Q: What is the target?

A: It is NusB, a bacterial transcription antitermination protein.

Q: The target sequence is: MTTENNKPPVKTANQRGAARLAAVQALYQMDIGGTGVLEVVAEYETHRLGQEIDGETYLKADASWFRSIVAGVVRDQTKIDPLIRQALQDDWSLARVDSTVRAILRAGTFELLERKDVPIAVIVTEYVEIAHAFFQEDEPKLVNAVLDRIAKQVRVPAVK

The starting 64-residue minibinder is: MRELTEEEKERLRGQAKRFVKYLRKKGLLKSKEIVRFFIRRKFFNEPVKFDFFWEEVLKLLEEE

Here is the predicted structure of the unmutated complex.
């Protein structure tokens, strides 16, 4: 058995950005159809087979980060979804927001809860940028407001 | 093929520029298959919009 992934971790915003986008789309596909996760994982991991040696290490790190977000959201959904519902306020239903917006909120909330080594501003900015890549209207503003409210609730509980 | 209005085409061209800018910023322009994968999810079940958007993205990639 070969242990090609023993190299020291080299992490960049680009590796995490790719994993975040892929995780959002996987969560979207899980929400609307049962086979999307396998397709997303298979296509994402298949592309590593044609990469350079350094590219292989880079893509493998992305795949691990991607799976961590998807699995974490699934595992912790009973904690994550109530936080989102509260931050959406009484005038909104989590079930009725756009499915891609819901996926972005779930992934972002997971990172706010579980990635305390990542600054709040980085997490919020990254997921708002994903929203901008998919939407042109109010959706990025909604994502920003909701994740900001959740961050204030789960990251710094005693400030105000 | 179903026709997009000129207004819809203008919106999709603007969206393509923003989407490519995002993908370039994140280092996701590694292969056409990866780019096409993400675009398919953007236009799930909207094949006319997907085809137009994909062609616009290809044009933007060649302008570099």

Where is the site?

A: It is a mostly helical target surface, including nonpolar Ala18, Leu21, Ala133 and Phe134, polar Gln25 and Gln29, and acidic Glu126 and Glu129. All structures and binding changes here are computed, with no measurement to confirm them. Each round makes replacements in the template, the best binder so far.

Q: What do Q15H, F38P and R40E do?

A: They are predicted to weaken binding, and no reliable pose emerges. The binder's Phe38, in helix 2, lies against target Leu21, Ala22 and Gln25. Proline removes that ring and may distort the helix, though the other replacements could contribute.

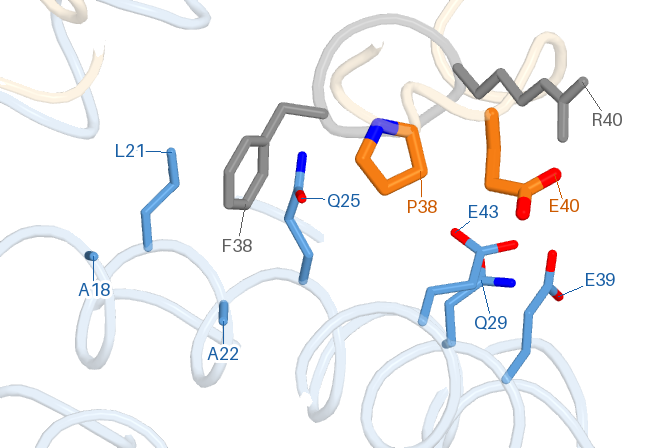
F38P and R40E are overlaid on the earlier pose near target Leu21, Gln25 and Glu43, with old side chains gray, new ones orange and target residues blue. The close-ups each come from a single predicted structure, whose polar contacts are dashed; the description keeps to bonds found in a majority of the models.

Q: And K42Q?

A: Predicted affinity increases, making this the template. Glutamine keeps lysine's contact with target Phe134, and binder Arg18 gains one with target Ala133. A neutral side chain may sit more comfortably beside the aromatic ring.

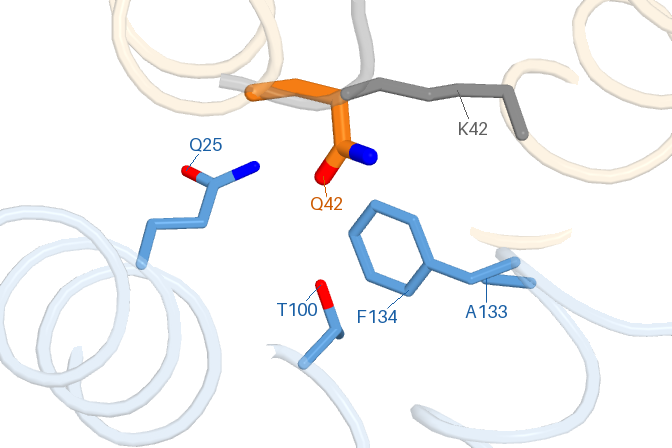
K42Q is shown with target Gln25, Thr100 and Phe134.

Q: What about Y22W, K26Y and F37W?

A: Computed binding goes down sharply, and the pose is uncertain. In helix 1, binder Tyr22 rests on target Glu129, Ile130 and Ala133, while Lys26 forms salt bridges. Binder Phe37 meets target Tyr44. Their effects cannot be separated here.

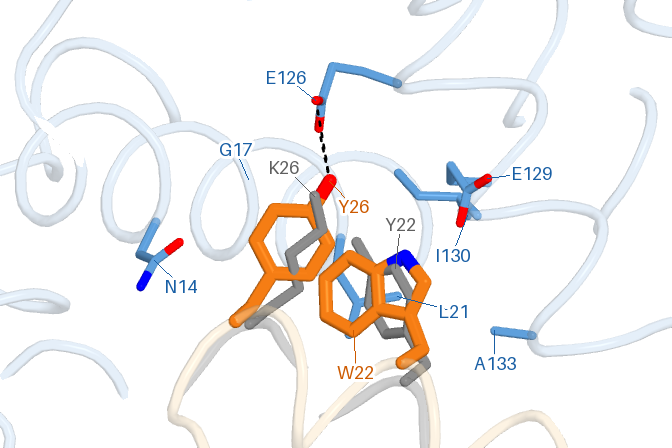
Y22W and K26Y appear with target Glu126, Glu129 and Ile130.

Q: And K26Y alone?

A: Predicted affinity decreases greatly. Tyrosine hydrogen-bonds to target Glu126 but gives up lysine's salt bridges to Glu126 and Glu129. This acidic patch appears to want a positive charge, and K26Y could account for the previous round.

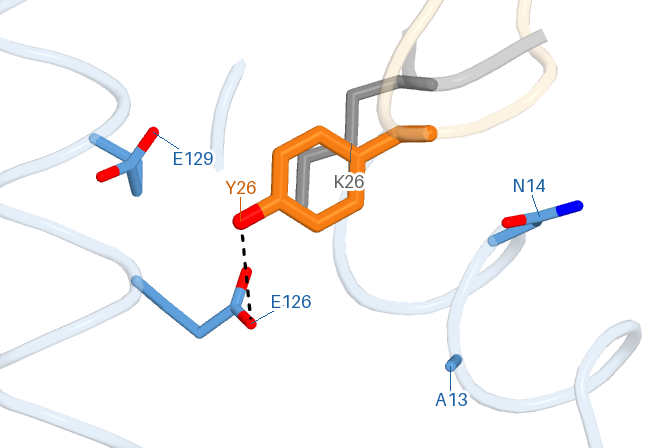
K26Y is shown beside target Glu126 and Glu129.

Q: How does L28Y fare?

A: It is less likely to bind, by the model. Leucine, in the loop after helix 1, touches target Ala18. Tyrosine adds target Leu21 and Leu59, and hydrogen-bonds to the backbone of target Asn14, Gly17 and Ala18. These gains leave the decline unexplained.

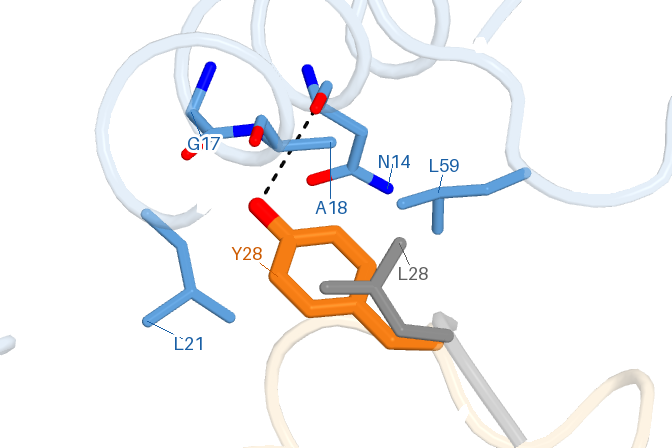
L28Y appears with target Asn14, Gly17 and Ala18.

Q: What does L23K do?

A: It is predicted to weaken binding greatly, leaving no dependable pose. Binder Leu23 only grazes target Leu21, so the charge may instead disturb the binder's own packing.

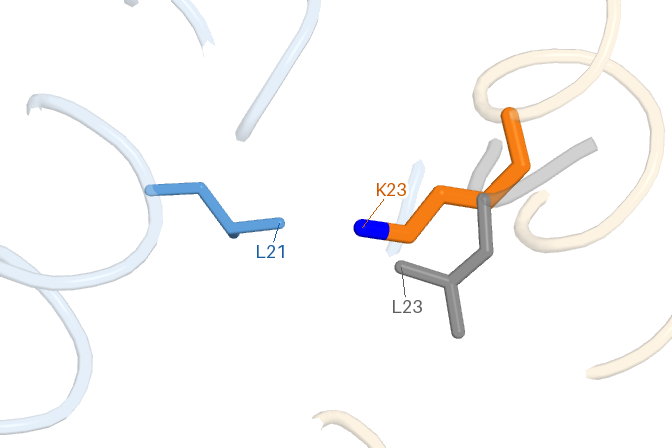
L23K is shown near target Leu21.

Q: What about Q15M, K26Y and R41N?

A: Computed binding goes down steeply, with the pose unresolved. In the template, Gln15 touches target Phe134 and Arg41 touches target Gln25. K26Y is costly alone, so this says little about its companions.

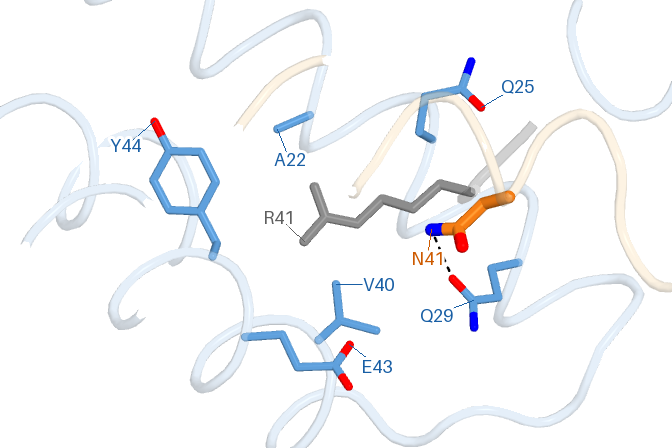
R41N appears with target Gln25, Gln29 and Glu43.

Q: And E33F?

A: Predicted affinity decreases. Glutamate, in helix 2, hardly reaches target His47, while the new phenylalanine and binder Phe37 both lie against it. The contacts offer no clear reason, though exposing a nonpolar ring may carry a cost.

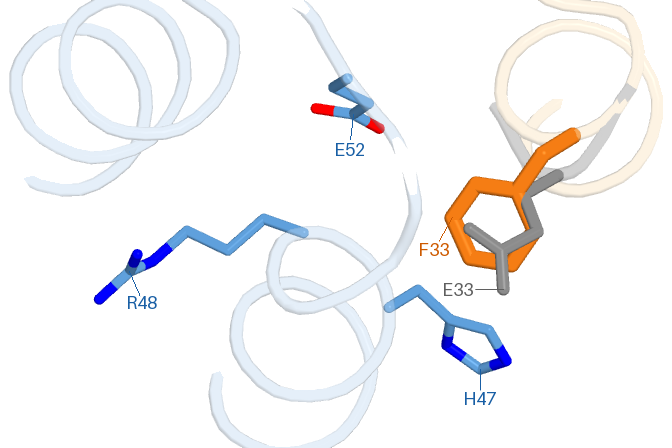
E33F is shown with target His47, Arg48 and Glu52.

Q: What follows from R18I, K26V and K30E?

A: The variant is far less likely to bind, by the model, and has no trustworthy pose. The replacements shorten binder Arg18, which reaches target Ala133, Phe135 and Gln136, and reverse the charge of Lys30, beside target Tyr58. Losing Lys26's charge again may matter too.

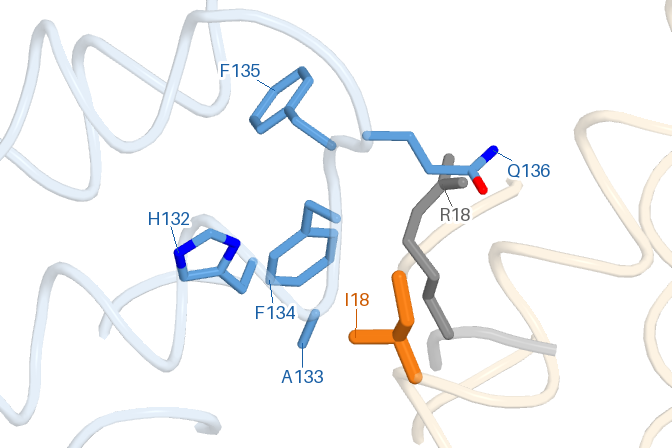
R18I appears with target Ala133, Phe135 and Gln136.

Q: How about Y22W, R41Q and E64Q?

A: They are predicted to strengthen binding and enter the template. Tryptophan's broader ring keeps tyrosine's contacts and adds target Gly17 and Leu21. Gln41 stays against target Gln25 and gains hydrogen bonds to target Gln29, as suits an amide, while binder Gln42 gains one to Gln25. Terminal position 64 stays clear of the target. No single replacement can take the credit.

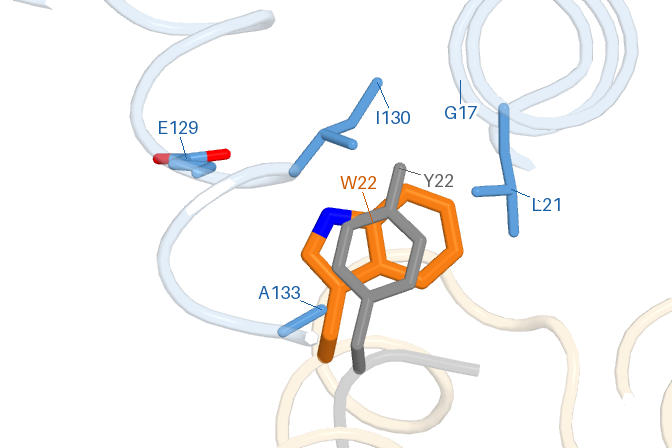
Y22W is shown with target Gly17, Leu21, Ile130 and Ala133.

Q: What do S31K, E33D and F44L do?

A: Computed binding goes down. Binder Lys31 hydrogen-bonds to target Tyr58, and Asp33 stays peripheral. Leu44, in a loop, largely loses phenylalanine's packing on target Gln29 and Ile32. Binder Gln41 and Gln42 also lose hydrogen bonds, suggesting this end loosens.

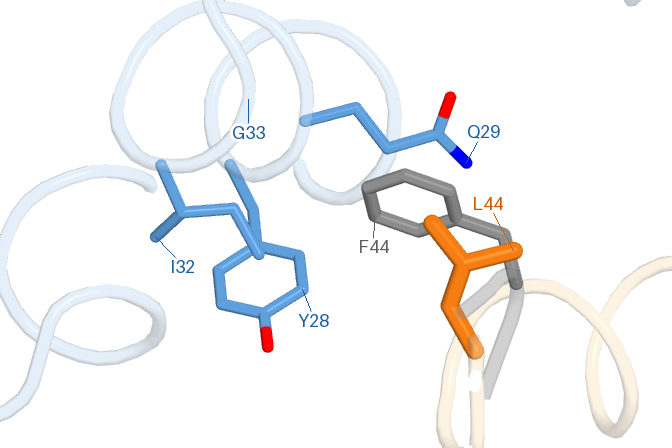
F44L appears with target Gln29 and Ile32.

Q: And I34T, F37W and Q41N?

A: Predicted affinity decreases sharply. Binder positions 34 and 37 both lose target Leu49. The shorter Asn41 still hydrogen-bonds to target Gln29 but loses the backbone bond and its contact with target Gln25. Helix 2 may sit less snugly, despite a new salt bridge from binder Arg40 to target Glu43.

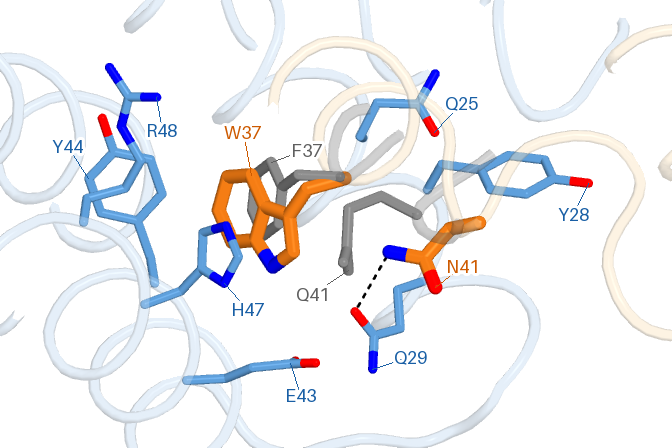
F37W and Q41N are shown with target Gln25, Gln29, Tyr44 and His47.

Q: What about E33K, Q41R and Q42M?

A: They are predicted to weaken binding. Binder Lys33 touches target Gln51, and Arg41 trades hydrogen bonds with target Gln29 for a salt bridge to Glu43. Met42 keeps target Phe134 but loses glutamine's hydrogen bonds to Gln25 and Thr100. This polar patch seems to prefer the amides.

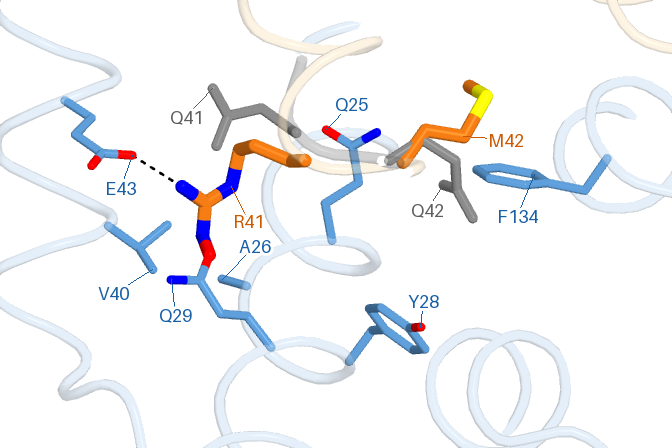
Q41R and Q42M appear with target Gln25, Glu43 and Phe134.

Q: How do L28A and Q41D fare?

A: Computed binding goes down greatly, without a credible pose. Alanine shortens the side chain touching target Ala18. Aspartate lacks glutamine's reach and hydrogen-bond donor, and puts negative charge near target Glu43. Either could be responsible.

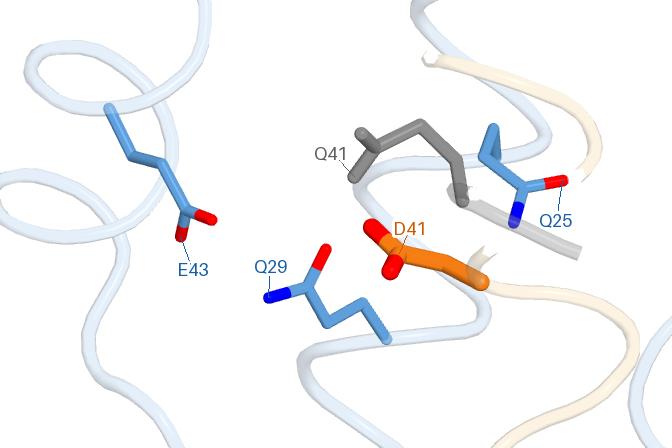
Q41D is shown with target Gln25, Gln29 and Glu43.

Q: And Q15M with A16V?

A: The variant is more likely to bind, by the model, and becomes the template. Methionine keeps glutamine's contact with target Phe134, and its nonpolar chain may suit the ring better. Position 16 has no lasting target contact either way, so valine might act within the binder. Their shares are unknown.

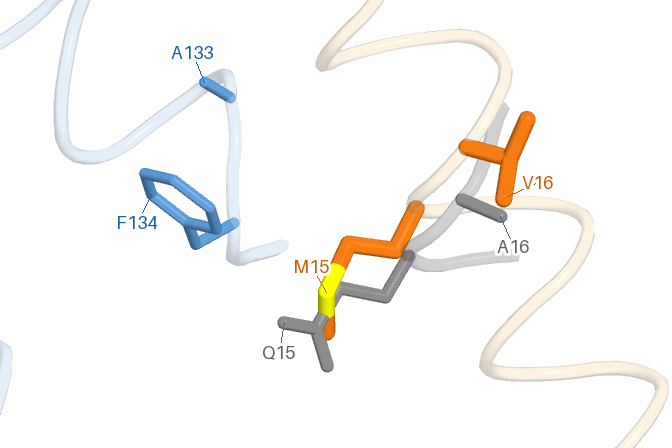
Q15M and A16V appear with target Ala133 and Phe134.

Q: What do W22V, F37I and F38Y do?

A: Predicted affinity decreases steeply, and the pose is undefined. Valine and isoleucine remove rings that cover target Leu21 and Ile130, and Tyr44 and His47, respectively. Tyrosine adds a hydroxyl where binder Phe38 meets nonpolar target Ala18, Leu21 and Ala22. Each could spoil the fit.

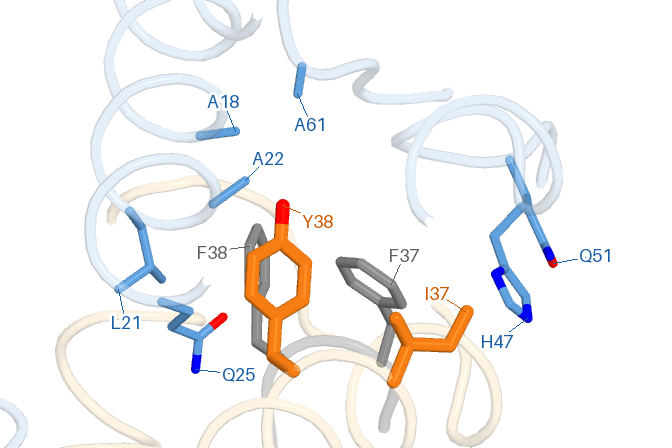
F38Y and F37I are shown with target Leu21, Ala22 and His47.

Q: What about E33K and F37W?

A: Computed binding is essentially unchanged, so the template stays. Lysine gains a salt bridge to target Glu52. Tryptophan keeps phenylalanine's contacts with target Tyr44 and His47, adding Ala22 and Glu43. Both seem tolerated together, without net benefit.

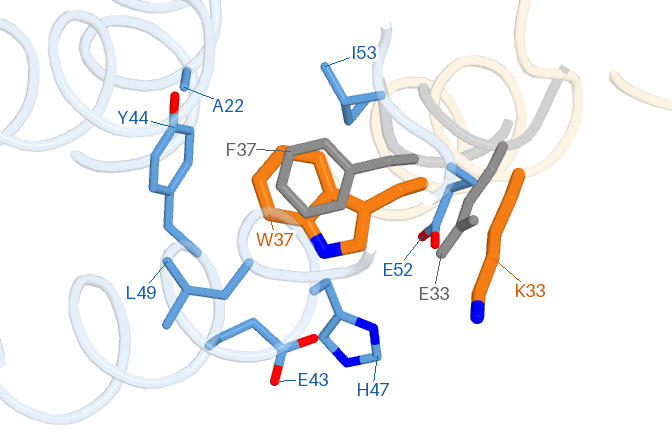
F37W and E33K appear with target Tyr44, His47 and Glu52.

Q: And M15V, K25Q and E33F?

A: They are predicted to weaken binding greatly, and no firm pose results. Valine shortens the side chain facing target Phe134, glutamine removes binder Lys25's salt bridge to target Glu129, and E33F is already unfavorable alone in an earlier template.

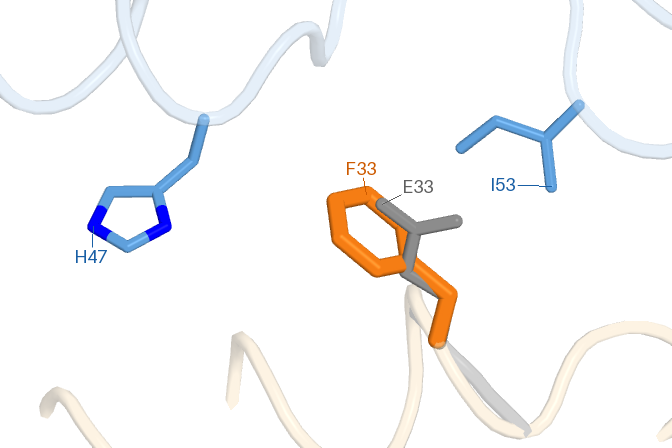
E33F is overlaid on the earlier pose near target His47 and Ile53.

Q: What follows from K25E, G27N and F37N?

A: Computed binding goes down sharply, with no convincing pose. Binder Glu25 would likely repel target Glu129, and Asn37 removes the ring against target Tyr44 and His47. Binder Gly27 has no stable target contact but may help its loop turn.

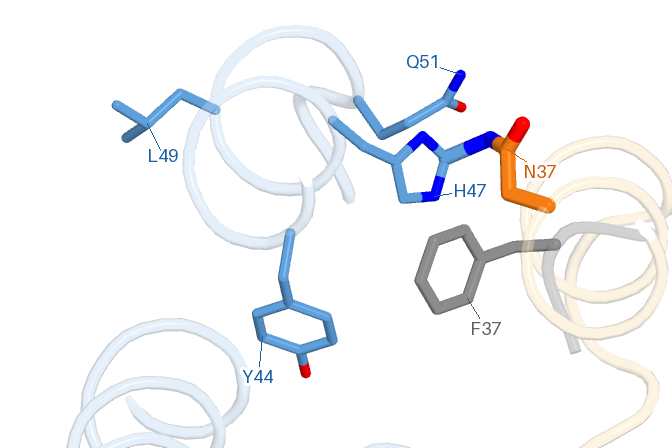
F37N is shown with target Tyr44 and His47.

Q: Which design is best overall?

A: The template carrying Q15M, A16V, Y22W, R41Q, K42Q and E64Q has far higher predicted affinity than the start, and a confidently modelled interface.

Its sequence is: MRELTEEEKERLRGMVKRFVKWLRKKGLLKSKEIVRFFIRQQFFNEPVKFDFFWEEVLKLLEEQ

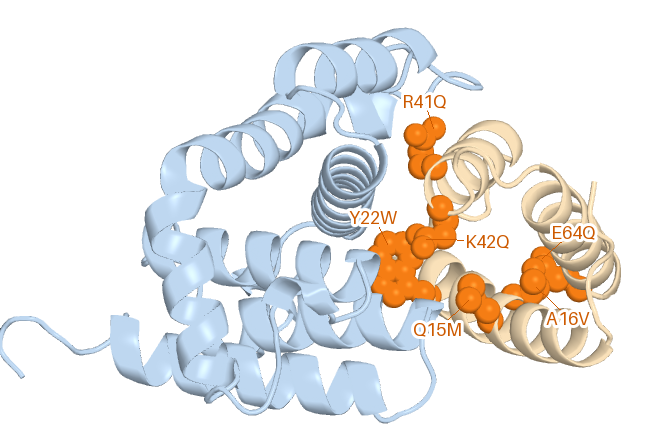
The final complex shows the target in pale blue, the binder in pale orange and the changed side chains as orange spheres.

Q: What does this target want from a binder?

A: In helix 1, the predictions favor positive charges at 25 and 26 for target Glu126 and Glu129, and a large aromatic at 22 across target Leu21, Ile130 and Ala133. Binder Met15 and Phe19 cover target Phe134, while Arg18 hydrogen-bonds to the nearby target backbone.

In helix 2, they favor an aromatic at 37 against target Tyr44 and His47, phenylalanine at 38 on the nonpolar patch around target Leu21, and glutamines at 41 and 42 for target Gln25, Gln29 and Thr100. Binder Leu23, Leu28 and Phe44 are worth keeping.

They disfavor removing the lysine charges, shrinking the aromatics or Gln41, and placing lysine at 23, tyrosine at 28, phenylalanine at 33 or proline at 38. Only the preferences at binder positions 23, 26, 28, 33 and 42 draw on isolated replacements, so the rest are less certain.